# Designing a minibinder against a molybdopterin synthase catalytic subunit

The target was the catalytic subunit of molybdopterin synthase from Planctomycetales, an enzyme of molybdenum cofactor biosynthesis.

Target sequence: MIQLTHDPIDFSALTESVRSPACGAVVLFLGTVREMTNGAQTLRLAYDAYPAMAEAKIAELEAMARERWPLQEVRIVHRLGTLELGEVSVAIAVSSPHRADAFDAGRWLIDRFKAVVPIWKQEHWADGTTEWVHPGIADPPAESRESGSPLPRERGQG

Starting binder, 90 residues: MEIVKEKYKDGVVLKIKLKEDVTSEEKKEIVKEAKREIKGKEKIVKRFFIDDLEGILSIWLFPYKEDEESMEKVEKVAEELAERLKEKFN

The site combined a helix bearing target Ala52, Met53, Lys57 and Glu60, a second helix bearing Arg112 and Val116, the strand residue Trp120, and loops containing Tyr50 and His134 through Asp139. The binder approached it mainly with its strands and their connecting loops. All structures and outcomes here were computed, and none was confirmed by experiment.

## K35N + R47H + F48L

K35N + R47H + F48L left computed binding about level with the starting design, the first baseline. Binder Arg47 had rested against target Tyr50 and Trp120; histidine stayed against Trp120 and hydrogen-bonded to Tyr50. Binder Asn35, in the helix, only grazed target Asp139, and neither side chain at binder position 48 made a steady contact. The substitutions were not kept.

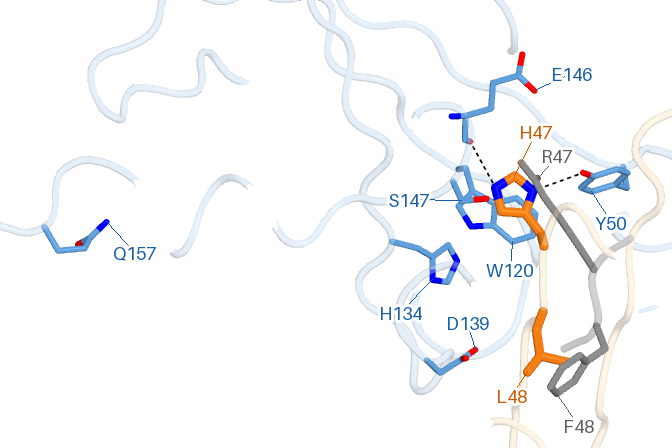
R47H and F48L near target Tyr50, Trp120 and His134, with old side chains in gray, new ones in orange and target residues in blue. Here and below, any dashes link polar atoms that lie close in one sampled model; the description keeps to bonds found in a majority of the models.

## D10K

D10K was predicted to destabilize the complex severely. Binder Asp10, in a loop, had nestled against target Tyr50, Ala52 and Met53 and hydrogen-bonded to the backbone of the latter two. Exposed amide groups at the start of a helix suit a short carboxylate, and lysine cannot accept their hydrogen bonds. That may explain why the design had no reliable placement on the target.

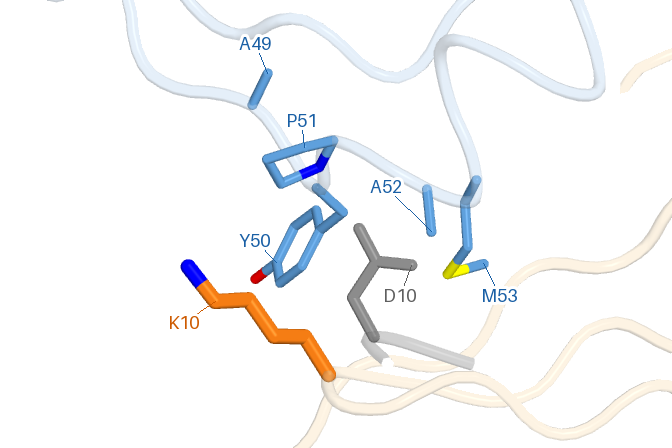
D10K beside target Tyr50, Pro51, Ala52 and Met53.

## D51S

D51S made no appreciable difference to predicted binding and was set aside. On the third strand, serine preserved the contact of binder Asp51 with target Val116 but gave up its salt bridge to Lys57. Elsewhere, binder Arg47 paired with target Asp48, while binder Lys15 came near the like charge of target Lys57 and some hydrophobic contacts lapsed. These changes may have offset one another.

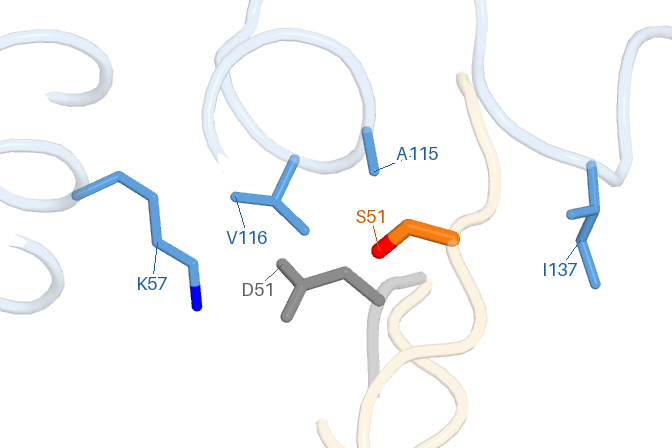
D51S with target Lys57 and Val116.

## D10L

With D10L, computed binding went down sharply, and no dependable binding mode emerged. Leucine is close to aspartate in size and could in principle lie against target Tyr50 and Met53, but it offers the target backbone no hydrogen-bond acceptor. Taken with lysine, this suggested that binder position 10 needed the polar interaction itself.

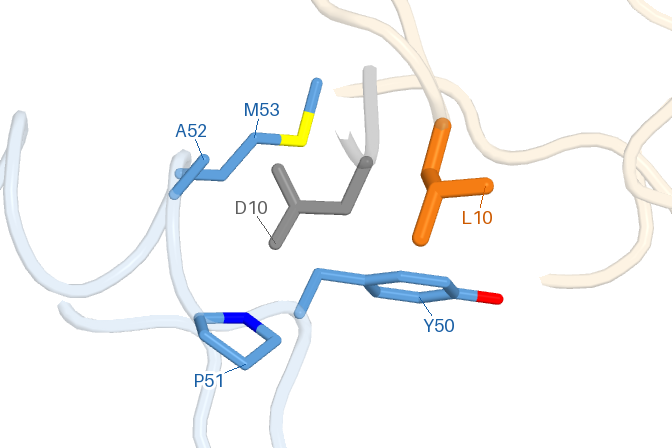
D10L beside target Tyr50, Ala52 and Met53.

## I50L

I50L was predicted to bind about as well as the baseline and was not adopted. Binder Ile50, on the third strand, had leaned on target Ile137, whereas leucine only brushed it. That hydrophobic contact apparently contributed little.

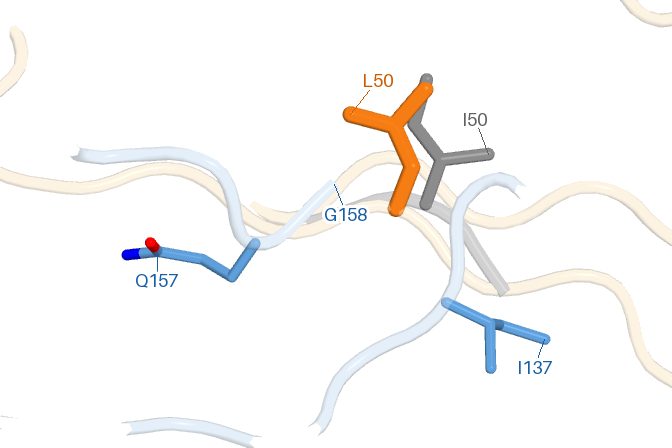
I50L next to target Ile137.

## F49Q

F49Q brought neither a predicted gain nor a loss, so phenylalanine stayed. The ring of binder Phe49, also on the third strand, had covered target Val116, Pro135 and Gly136. Glutamine still touched Pro135 and hydrogen-bonded to the Val116 backbone, which plausibly compensated for the smaller nonpolar surface.

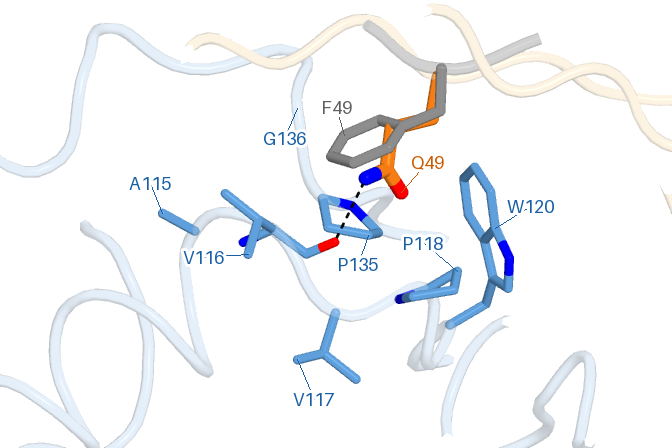
F49Q among target Val116, Pro135 and Gly136.

## D10V + R47L + F62M

D10V + R47L + F62M produced a large predicted loss, leaving the binder's position uncertain. All three original residues had touched target Tyr50, with binder Arg47 also reaching Trp120 and binder Phe62 reaching Met53. Valine cannot make the backbone hydrogen bonds of binder Asp10, making it the likeliest cause, although this design could not separate the substitutions.

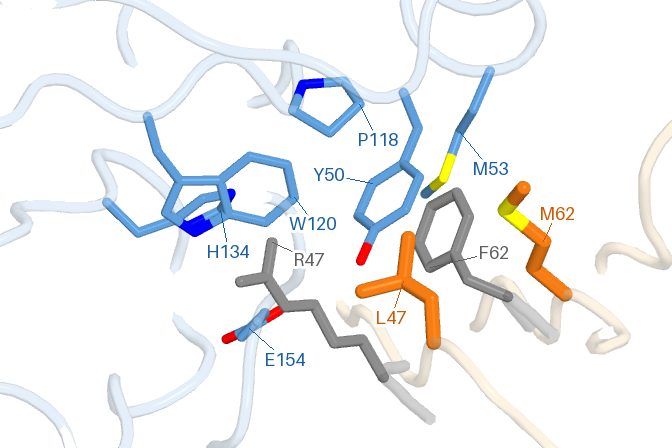
R47L and F62M around target Tyr50, Met53 and Trp120.

## D51L

D51L was predicted to bind far worse, with no trustworthy docked arrangement. Binder Asp51 had sat against target Val116 and paired with Lys57. Serine had already dispensed with that salt bridge harmlessly, so the trouble more probably lay in putting a bulkier, nonpolar side chain into a tight spot beside a charge.

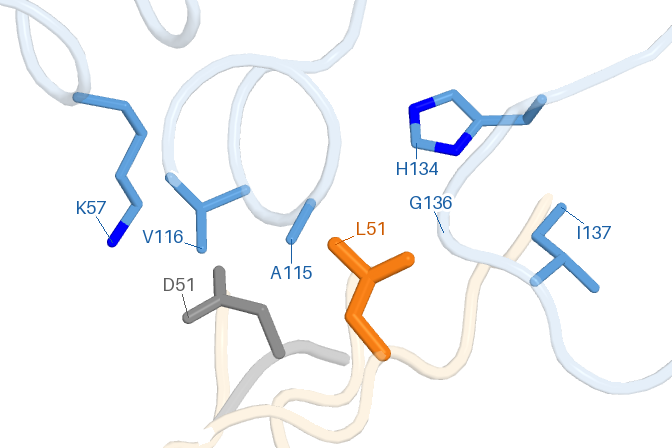
D51L with target Lys57 and Val116.

## W60D

W60D was predicted to stabilize the complex and became the new baseline. Binder Trp60, on the fourth strand, had lain across target Met53 and Lys57. Aspartate retained the Met53 contact and formed a salt bridge with Lys57, while binder Val13 also came against Met53. Binder Tyr8 lost touch with target Ala52, as did binder Ile50 with target Ile137. Complementing the lysine's charge seemed to be worth more than covering it with a ring.

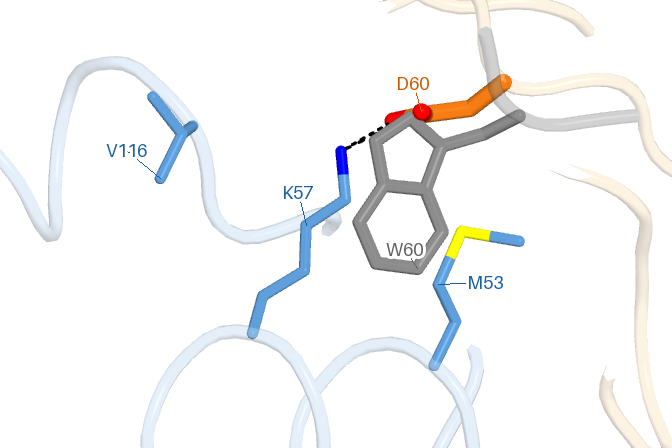
W60D facing target Met53 and Lys57.

## K35R

Computed binding held steady with K35R, which was not carried forward. Binder Lys35 had skimmed target Ile137 from the helix, and arginine lightly touched both Ile137 and Ala138. The binder shifted and its Ile50 regained contact with target Ile137, but the arginine found no firm partner.

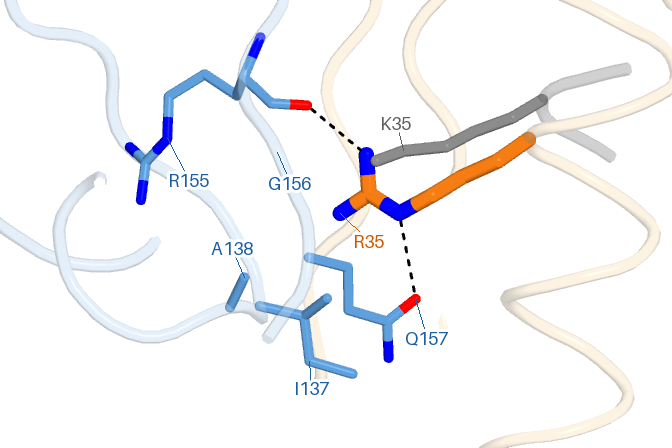
K35R near target Ile137 and Ala138.

## E6R

E6R had essentially no predicted effect, and the baseline stood. Binder Glu6, on the first strand, had been near the like charge of target Glu60, and arginine turned that encounter into a salt bridge. The contacts did not explain the absence of a gain, though exposed ion pairs often contribute little.

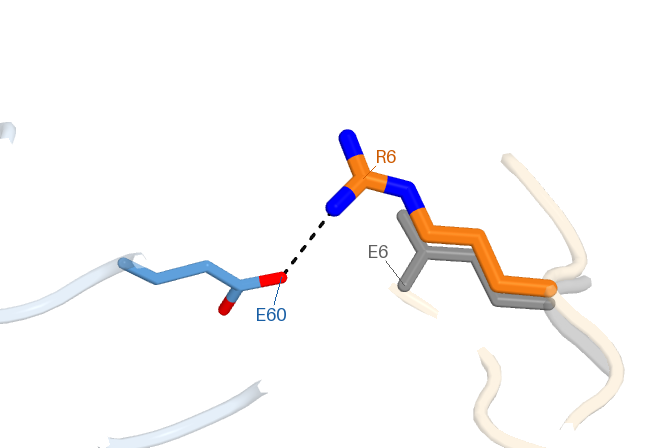
E6R opposite target Glu60.

## F62M

F62M left the predicted stability of the complex about the same and was dropped. On the fourth strand, binder Phe62 had contacted target Tyr50, Met53 and Pro118, and methionine kept the first two. Binder Asp10 gained contact with target Met53, while binder Arg47 lost a hydrogen bond to target Tyr50. A flexible hydrophobic side chain appeared sufficient for this patch.

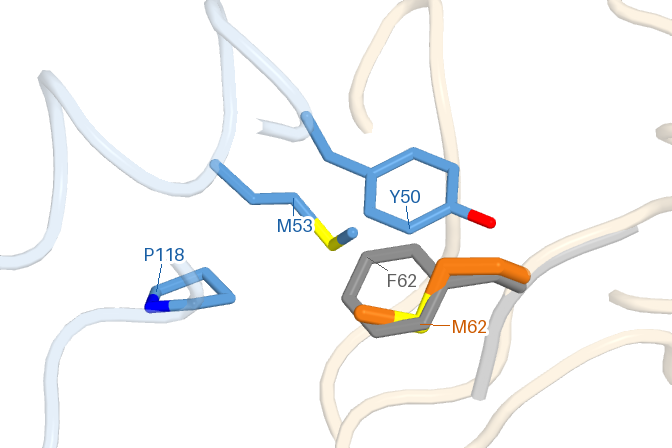
F62M against target Tyr50, Met53 and Pro118.

## K15W + R47S + S58P

K15W + R47S + S58P sent computed binding steeply down, and the binder could not be placed with confidence. In the baseline, binder Lys15 paired with target Glu60, binder Arg47 engaged target Tyr50, Trp120 and Pro141, and binder Ser58 hydrogen-bonded to target Lys57. The substitutions removed the charge, reach and hydroxyl behind those contacts, and proline may also have distorted the fourth strand. Their separate shares remained unknown.

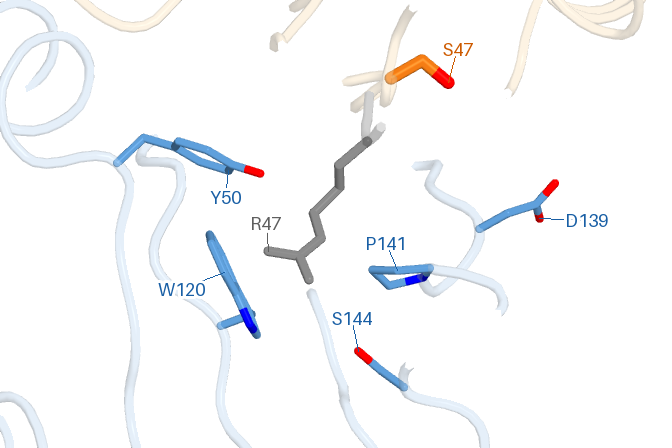
R47S, laid onto the earlier design's pose, with target Tyr50, Trp120 and Pro141.

## D10H + K39R + F49H

D10H + K39R + F49H was predicted to destabilize the complex greatly. Binder His10 kept the hydrogen bond to the target Met53 backbone but lost the one to Ala52. In the helix, binder Arg39 formed a salt bridge with target Asp139, which lysine had only grazed. Binder Phe49 had by now settled against target Trp120 and His134; histidine left Trp120, touched Val116 and hydrogen-bonded to His134 and the Ala115 backbone.

Binder Glu54 also lost its salt bridge to target Arg112. Weaker anchoring at binder position 10 would fit the earlier designs, but was not isolated here.

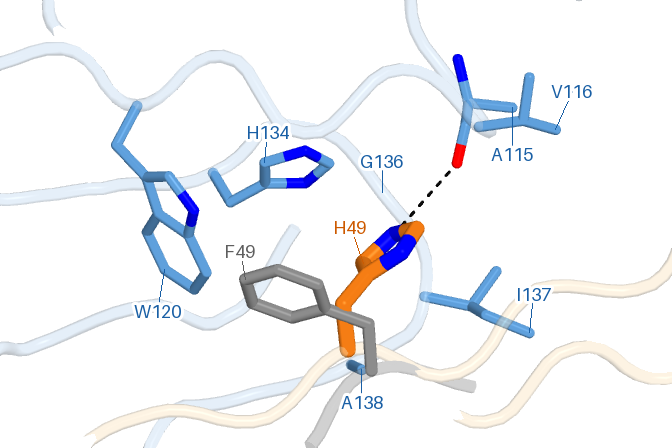
F49H among target Ala115, Val116, Trp120 and His134.

## D51S with Asp60 present

D51S, now made alongside binder Asp60, gave a predicted gain and became the baseline. Serine again kept the contact with target Val116 and surrendered the salt bridge to Lys57. Binder Arg47 exchanged its hydrogen bond to target Tyr50 for a salt bridge with target Asp48, and binder Glu54 parted from target Arg112.

Unlike in the earlier, neutral attempt, target Lys57 still had an acidic partner in binder Asp60. A second carboxylate nearby may have become redundant and costly to desolvate.

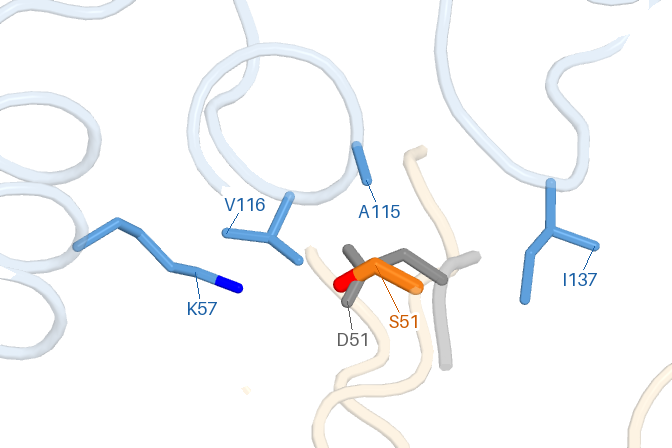
D51S with target Lys57, Ala115 and Val116.

## Y8L + K27F + K39R

Y8L + K27F + K39R was predicted to bind better, and all three substitutions entered the baseline. On the first strand, binder Leu8 kept tyrosine's contact with target Met53 but not with Ala56. In the helix, where neither lysine had made a steady contact, binder Phe27 settled against target Ile137 and binder Arg39 paired with target Asp139. Binder Val31 also met target Ile137, and binder Lys35 hydrogen-bonded to the target Ala138 backbone.

The helix thus engaged the target loop through both hydrophobic and polar contacts. This was a plausible source of the gain, though no single substitution could be credited.

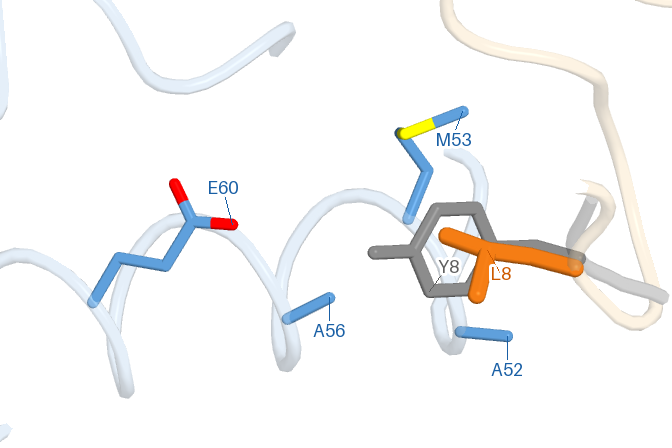
Y8L beside target Ala52, Met53 and Ala56.

## R39K + E42K + D60W

R39K + E42K + D60W led to a large predicted loss and was rejected. Binder Lys39 preserved the salt bridge to target Asp139, and binder position 42, also in the helix, made no steady contact with either side chain. Binder Trp60 touched target Met53, Lys57 and Pro118 but could not match the lysine's charge. Contacts from binder Val31 to target Ile137, binder Phe49 to target Pro135 and binder Phe62 to target Pro118 disappeared, although others formed.

With serine at binder position 51, removing Asp60 left target Lys57 without either acidic partner. That was the most likely explanation, but the accompanying substitutions may have contributed.

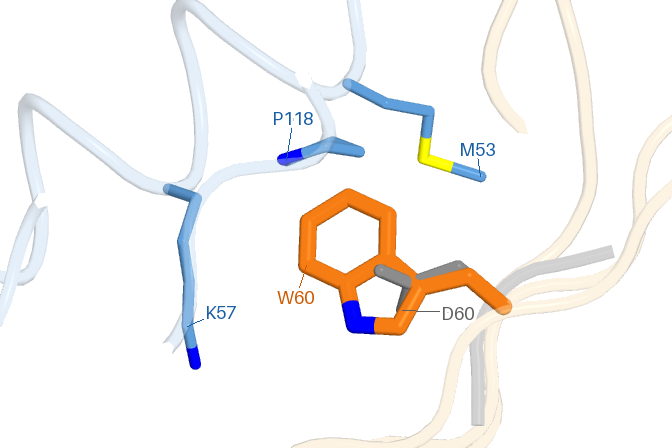
D60W facing target Met53, Lys57 and Pro118.

## The final design and what the target wants

The best design carried Y8L + K27F + K39R + D51S + W60D. It was predicted to bind far better than the start, with a confidently modelled interface.

Final sequence: MEIVKEKLKDGVVLKIKLKEDVTSEEFKEIVKEAKREIRGKEKIVKRFFISDLEGILSIDLFPYKEDEESMEKVEKVAEELAERLKEKFN

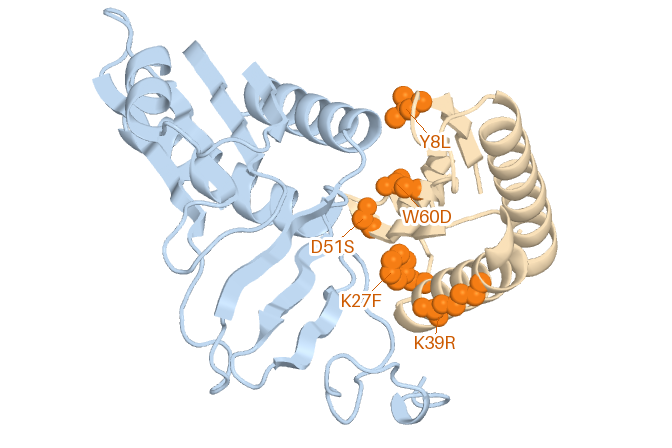
The final complex, with the target in pale blue, the binder in pale orange and side chains that differ from the start as orange spheres.

The predictions favored aspartate at binder position 10, accepting hydrogen bonds from the backbone of target Ala52 and Met53. They also favored an acidic partner for target Lys57, best supplied by binder Asp60 with a small serine at binder position 51.

Around these polar contacts, binder Leu8, Val13 and Phe62 covered target Met53, binder Arg47 lay against target Tyr50 and Trp120, and binder Phe49 spanned target Val116 and Pro135. Binder Lys15 and Glu54 complemented target Glu60 and Arg68, although their value was never tested alone. The target's 137–139 loop appeared to suit hydrophobic binder residues at 27 and 31 and a basic one at 39, on the evidence of a combined design.

There was latitude in the binder for glutamine at 49, leucine at 50, methionine at 62 and arginine at 6 or 35, none with a predicted benefit. The predictions argued against replacing binder Asp10, placing leucine at binder position 51 and, less directly, leaving target Lys57 without a countercharge.